# Tuning a nanobody against a WSC domain-containing protein

Our target is a WSC domain-containing protein from Nematostella vectensis.

Here is its sequence: MSAVPPDLYLGCYYDGGDENRDFANYTSRILALTPKNCNARCLELGYMFFGLQDYTECRCNNAYGRHNKLSESSCSNTCRGNSRLRCGGSYINSVYRIEKLLSQFLGCYKEGTPRDLWGDQSLLDGTLSAPEVCVERCKKKGFHFAAVKNYAVCSCGVSFGRYGKANPKDCNPKCGSGEHCSKIDANSIYRTVEADLYLGCYIDHATRDLPWLYPIKHGDNTPINCCAR

And here is our starting nanobody, numbered sequentially along the chain: QVQLVESGGGLVQAGGSLRLSCAASGLSVSDSDVGWFRQAPGKEREFVAAIDPKATTYYADSVKGRFTISRDNSKNTQYLQMNSLKPEDTAVYYCAATEGVIRGGGRPEEYWGQGTQVTVSS

In silico complex, binder last:
């Protein structure tokens, strides 16, 4: 698998002491620690950020930046799995964002009768990753779009938007990984494959209609401006 | 108290094979990242191989295709199968392990064995 893209690196941050750590939700050591394998571990667990610390510590969290941002010289520990890479310092994280479905979210759309996406429908197990599971299910069945409503109802289709856009707040409720899930009357729509950079820029222009695509600033899902890549 | 005990080192001719074992007590190899490092005289200790609780394996580029890490959870033991050995593989080999998941502000411990000598003659 390829390395973690540099634009997902958020900086070098003090983690705090043992009783006040910024990255306290999940901690382990990976003997062959790299950004790639910590990313994979935290992604699988459904977290939004990972921090690399003390040569081999992989820390996962849904927020970051509770303490000071530090100069990069403070993140001087090498990764035990690749000595050319930096893995934080003592009580200091090299912090990365985990980007799951960011470029695939297309917006919040009304549901109606008959349902907007016709292809397939399923009730997902109440997992932390309902949008991710729905997208993968619809992709495997050959559909271009996936819709999640009511936290766990997954629909697939080759088109969407039959009933028009919904109030973005109807898709504010989040499934566990920070993706948008919607109420029963609205669908959070995802493309089943990641759009290229030019389609991502199109999505950013359309986000005037989706002001809450990245609603949590602190801790935070800072939007990636796809045009700046 | 966690202890890691290596065995299986020794002298072997180039092209030969050895299997290293690391028996663990005080932690479970099935719940831990476990692995091997080596240190040749005058050189820094370097990563060789590791296996995580999900059985994902990692190898240094210098040993890929020749070494295989595995574990036997019923014996709480990890193994390093070393094939096609080269004189460059001569080193003291150290078993390593970490604790499993810690929630909160704790710092996971890292444990090391005392090492076993591997010598590959040309």
């Amino acid at each position: 698998m390829s390395a973690v893209p540099p634009d997902l690196y958020l900086g070098c941050y003090y983690d705090g002491g043992d009783e006040n750590r910024d990255f306290a939700n999940y901690t382990s050591r990976i003997l062959a620690l790299t950004p790639k394998n910590c990313n994979a571990r935290c992604l699988e667990l459904g977290y939004m950020f990972f921090g690399l610390q003390d040569y081999t510590e992989c820390r996962c969290n849904n927020a970051y930046g509770r303490h000071n941002k530090l100069s990069e010289s403070s993140c001087s520990n090498t990764c035990r799995g690749n000595s050319r890479l930096r893995c934080g310092g003592s009580y200091i994280n090299s912090v990365y964002r985990i980007e799951k479905l960011l470029s695939q979210f297309l917006g919040c759309y009304k549901e109606g009768t008959p349902r907007d996406l016709w292809g397939d429908q399923s009730l997902l197990d109440g997992t932390l990753s309902a949008p991710e599971v729905c997208v993968e299910r619809c992709k495997k069945k050959g559909f271009h779009f996936a819709a999640v409503k009511n936290y766990a109802v997954c629909s697939c289709g080759v088109s969407f938007g039959r009933y028009g856009k919904a109030n973005p707040k109807d898709c504010n409720p989040k499934c566990g990984s920070g993706e948008h899930c919607s109420k029963i009357d609205a669908n959070s729509i995802y493309r089943t494959v990641e759009a290229d950079l030019y389609l991502g820029c199109y999505i950013d222009h359309a986000t005037r209609d989706l002001p809450w695509l990245y609603p949590i600033k602190h801790g935070d899902n800072t939007p990636i401006n796809c045009c700046a890549r | 108290q966690v202890q890691l005990v290596e065995s299986g080192g020794g002298l072997v001719q180039a092209g030969g094979s050895l299997r290293l074992s690391c028996a663990a007590s005080g932690l479970s190899v099935s719940d831990s990242d476990v692995g091997w490092f080596r240190q040749a005289p005058g050189k820094e200790r370097e990563f060789v191989a590791a296996i995580d609780p999900k059985a994902t394996t990692y190898y240094a580029d210098s040993v890929k295709g020749r070494f295989t890490i595995s574990r036997d959870n019923s014996k709480n033991t990890q193994y390093l199968q070393m094939n096609s050995l080269k004189p460059e593989d001569t080193a003291v080999y150290y078993c390593a392990a970490t604790e499993g998941v810690i929630r909160g502000g704790g710092r996971p411990e890292e444990y090391w064995g005392q090492g076993t000598q591997v010598t590959v003659s040309s």

Every structure and binding outcome we discuss is a model's prediction, not a measurement.

## Step 1: Ala50 and Thr98

Here is the model's call for leucine in place of the binder's Ala50, with isoleucine in place of Thr98: binding is sharply down. Ala50, in CDR2, only grazes target Leu31 and Ala32. Thr98, in CDR3, rests against target Arg29 and Leu31 and hydrogen-bonds to the Arg29 backbone. Bulkier side chains may crowd this patch, but the variant has no reliable pose, and we cannot separate the swaps. The starting design remains our best so far, the incumbent.

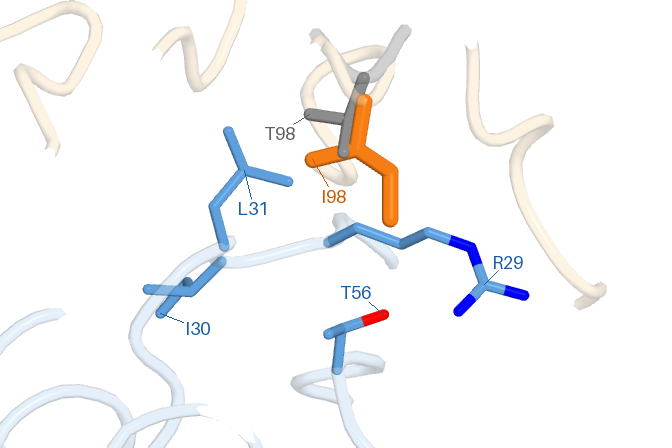
Isoleucine in place of Thr98, overlaid on the earlier pose, with the old side chain gray, the new one orange, and target Arg29, Ile30, Leu31 and Thr56 blue. Here and below, any dashes link polar atoms that lie close in one sampled model; the description keeps to bonds found in a majority of the models.

## Step 2: Gly104

By the model's reckoning, glutamate in place of Gly104 makes a weaker binder than the incumbent. This CDR3 glycine shares a backbone hydrogen bond with target Ala24. The variant cannot be placed confidently; perhaps the loop needs a bend that glycine adopts most easily.

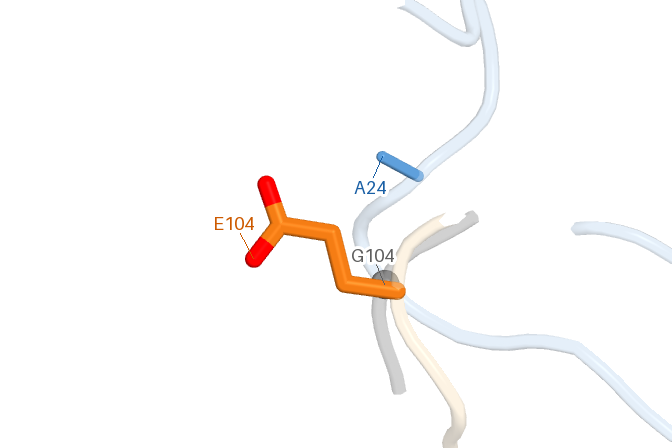
Glutamate in place of Gly104, with target Ala24.

## Step 3: Gly104 and Arg107

For the modelled complex, methionine in place of Gly104 plus tryptophan in place of Arg107 is an affinity-reducing change. Arg107, also in CDR3, forms salt bridges with target Asp54 and Glu57, which neutral tryptophan cannot supply. No dependable pose emerges, and either swap could be responsible.

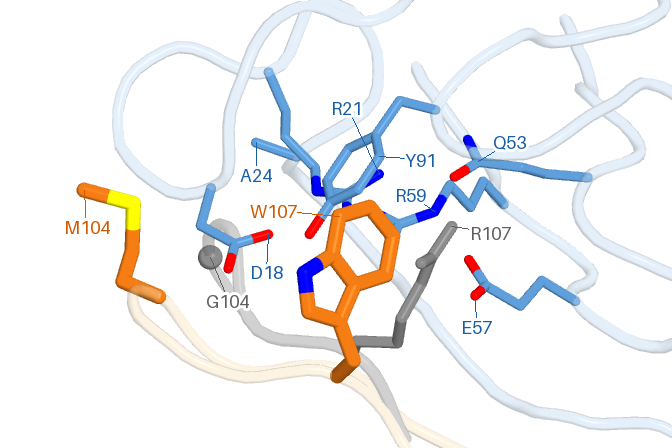
Methionine in place of Gly104 and tryptophan in place of Arg107, overlaid on the earlier pose, with target residues including Ala24, Glu57 and Tyr91.

## Step 4: Ala96

Predicted affinity with arginine in place of Ala96: reduced. At the base of CDR3, the alanine tucks against target Leu31. A long, charged side chain probably suits that hydrophobic contact poorly, though where the variant sits is uncertain.

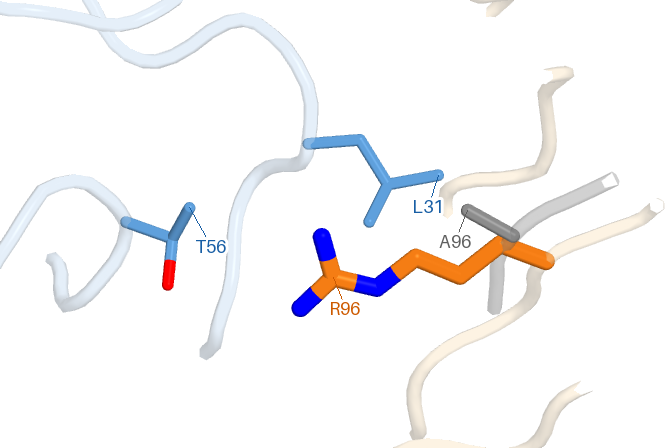
Arginine in place of Ala96, with target Leu31 and Thr56.

## Step 5: Arg107

We make a change to the binder: glycine in place of Arg107. The computed outcome is a decline in binding. Besides its salt bridges, the arginine hydrogen-bonds to target Gln53 and lies against Tyr91. Without it the model finds no convincing arrangement, suggesting that these attractions outweigh repulsion from the target's nearby Arg21 and Arg29.

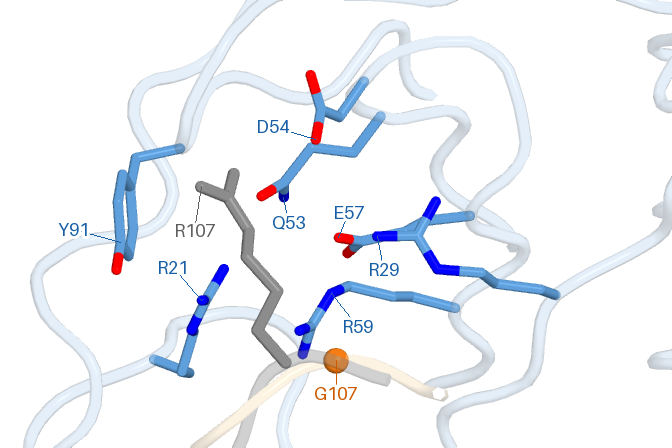
Glycine in place of Arg107, with target residues including Gln53, Asp54, Glu57 and Tyr91.

## Step 6: Pro108

Here is the call for tyrosine in place of Pro108: predicted binding is far down. This CDR3 proline nestles against target Thr27, Ser28, Arg29 and Glu57, and its backbone hydrogen-bonds to Arg29. There may be no room for an aromatic ring, although we lack a trustworthy pose to check. The starting design is still the incumbent.

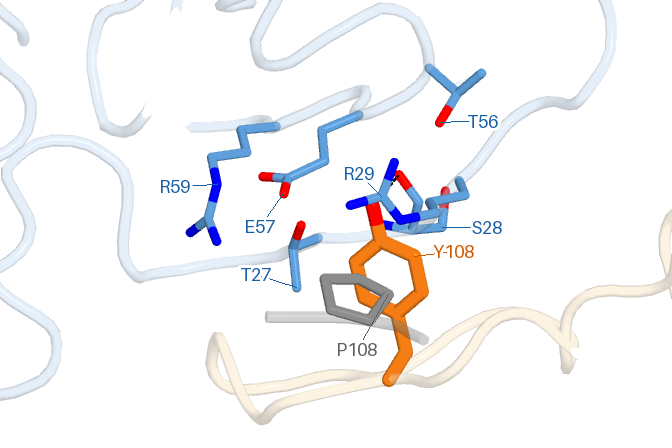
Tyrosine in place of Pro108, with target residues including Thr27, Ser28, Arg29 and Glu57.

## Step 7: Thr56

By the model's reckoning, isoleucine in place of the binder's Thr56 makes a stronger binder than the incumbent. This CDR2 position becomes more hydrophobic, but neither residue keeps a consistent contact with the target, so the contacts do not explain the gain. We carry Ile56 forward.

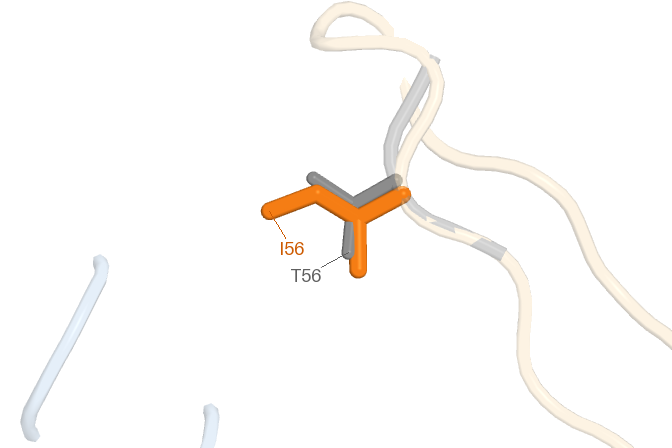
Isoleucine in place of binder Thr56, with no target residue near enough to draw.

## Step 8: Gly104 and Glu110

For the modelled complex, phenylalanine in place of Gly104 plus aspartate in place of Glu110 is a strongly affinity-reducing change. In the incumbent, CDR3's Glu110 forms salt bridges with target Arg29 and Arg80 and hydrogen-bonds to target Thr56. The shorter aspartate may not reach them, while phenylalanine may strain the loop. With paired swaps and an unresolved pose, both remain guesses.

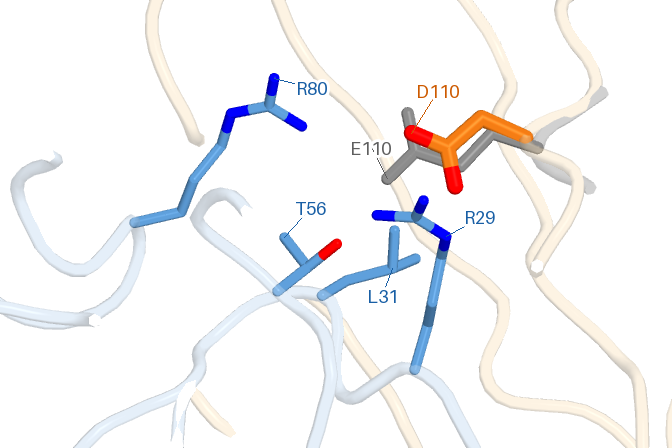
Aspartate in place of Glu110, overlaid on the earlier pose, with target Arg29, Leu31, Thr56 and Arg80.

## Step 9: Thr98 and Pro108

Now we put valine in place of Thr98 and glycine in place of Pro108. The predicted outcome is an improvement in binding. Valine, close to threonine in size but nonpolar, keeps contact with target Arg29 and Leu31 and adds target Ile30 and Thr56. Glycine gives up the proline's packing and only brushes Arg29.

Elsewhere, binder Gly100 gains a backbone hydrogen bond with target Arg29, binder Ile102 settles against that arginine, and framework Phe47 meets target Gly81. The salt bridge from binder Asp33 to target Arg41 disappears, as does Gly104's bond to target Ala24. The loop may be reseating along the target strand, but neither swap can claim the credit alone. Both join the incumbent.

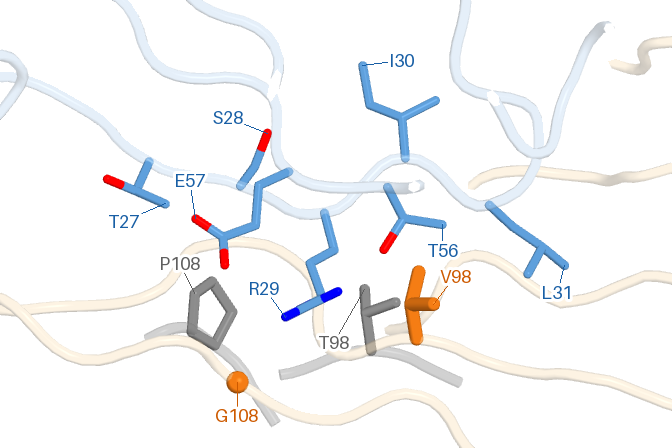
Valine in place of Thr98 and glycine in place of Pro108, with target Thr27 through Leu31, Thr56 and Glu57.

## Step 10: Val34

Expected affinity with methionine in place of Val34: reduced. Both versions of this CDR1 residue merely skim target Leu31, leaving the loss unexplained. We keep valine.

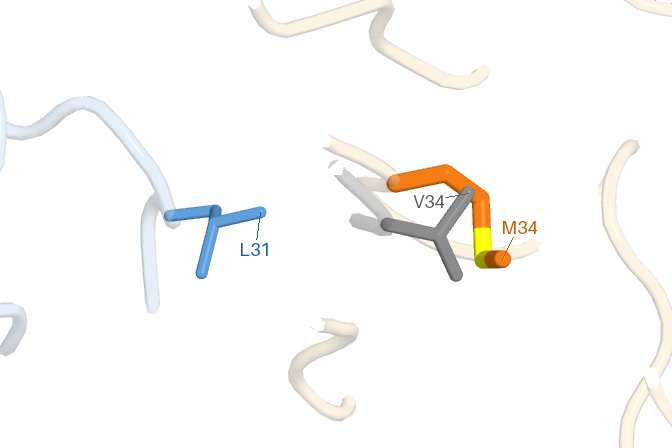
Methionine in place of Val34, with target Leu31.

## Step 11: Glu109

Here is the model's call for lysine in place of Glu109: binding is up. Either residue at this CDR3 position makes only glancing contact with target Arg29. Charge alone would favor glutamate beside an arginine, so that contact offers no explanation. Lys109 joins the incumbent.

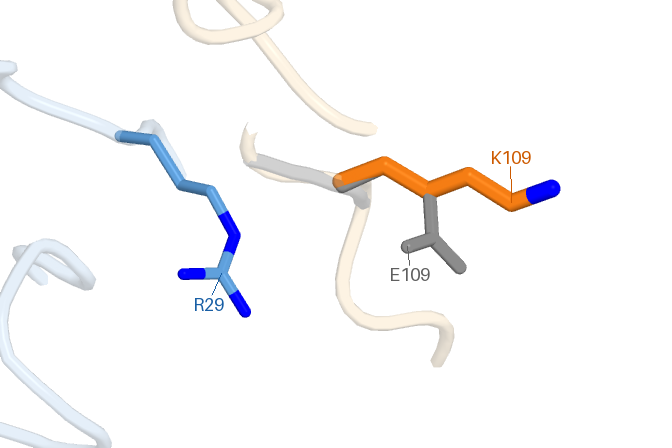
Lysine in place of Glu109, with target Arg29.

## Step 12: Gly100

By the model's reckoning, alanine in place of Gly100 makes about as good a binder as the incumbent. The CDR3 backbone keeps its hydrogen bond with target Arg29 and adds another to Arg41, without evident benefit. Glycine stays.

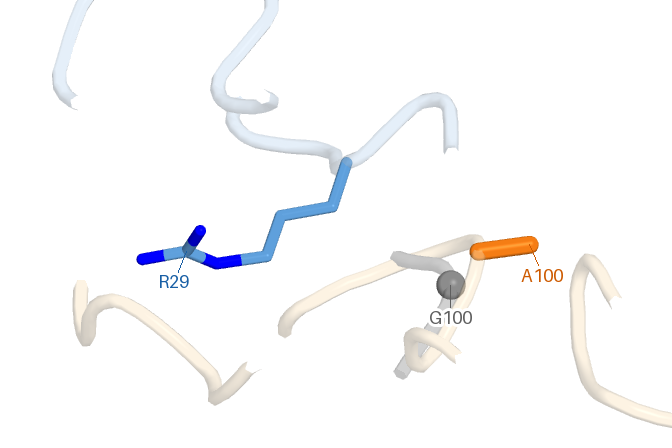
Alanine in place of Gly100, with target Arg29.

## Step 13: Ile102

For the modelled complex, valine in place of Ile102 is a roughly affinity-neutral change. The smaller CDR3 side chain loses touch with target Ser28 and Arg29, but the packing and backbone hydrogen bond with Thr27 survive, and may matter more. We retain isoleucine.

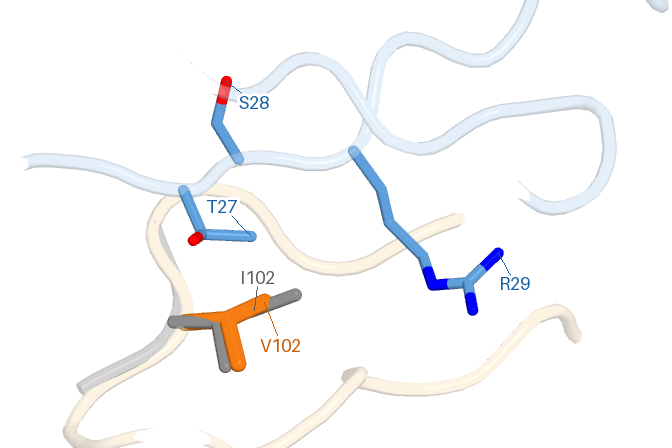
Valine in place of Ile102, with target Thr27, Ser28 and Arg29.

## Step 14: Glu99

Predicted affinity with alanine in place of Glu99: essentially unchanged. This CDR3 residue hardly meets target Arg29 before or after, so its charge probably contributes little. The incumbent stands.

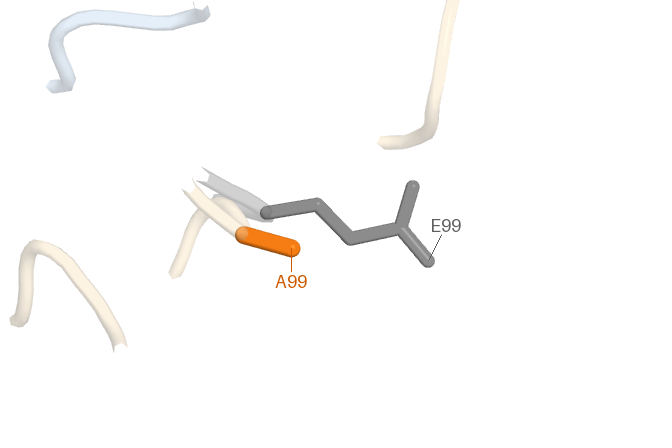
Alanine in place of Glu99, with no target residue near enough to draw.

## What this target wants

Our best design carries Ile56, Val98, Gly108 and Lys109. It is predicted to bind far better than the start, with moderate confidence in its interface.

Here is its sequence: QVQLVESGGGLVQAGGSLRLSCAASGLSVSDSDVGWFRQAPGKEREFVAAIDPKAITYYADSVKGRFTISRDNSKNTQYLQMNSLKPEDTAVYYCAAVEGVIRGGGRGKEYWGQGTQVTVSS

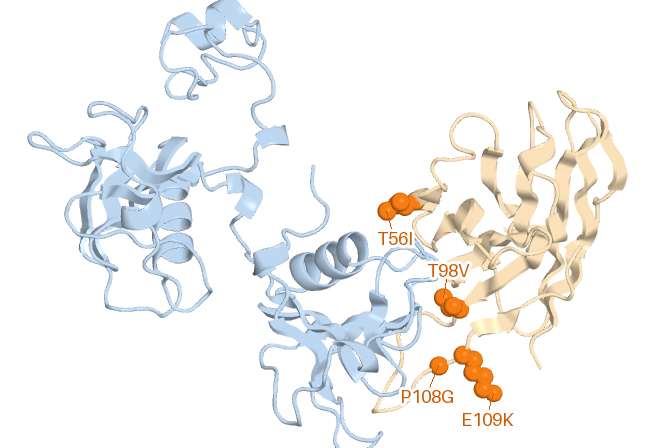
The final complex, with the target pale blue, the binder pale orange and the side chains that differ from the start as orange spheres.

So what do we take away? The predictions favor a CDR3 that follows the target's strand, with binder Gly100 and Ile102 pairing backbone to backbone with target Arg29 and Thr27. Both positions tolerate a modest side-chain change. Around target Leu31, they favor compact, nonpolar Ala96 and Val98, supported by binder Phe37, while binder Phe47 and Tyr58 cover target Ala32.

They also favor long, charged side chains where partners await: binder Arg107 for target Asp54 and Glu57, and binder Glu110 for target Arg29 and Arg80. Ile56 and Lys109 help, and Val34 is preferred to methionine, for reasons the contacts do not reveal.

Finally, the predictions argue against arginine at binder position 96, tyrosine at 108, and giving up Gly104 or Arg107. Leucine at 50, isoleucine at 98 and aspartate at 110 deserve caution, though we see each only in a paired swap.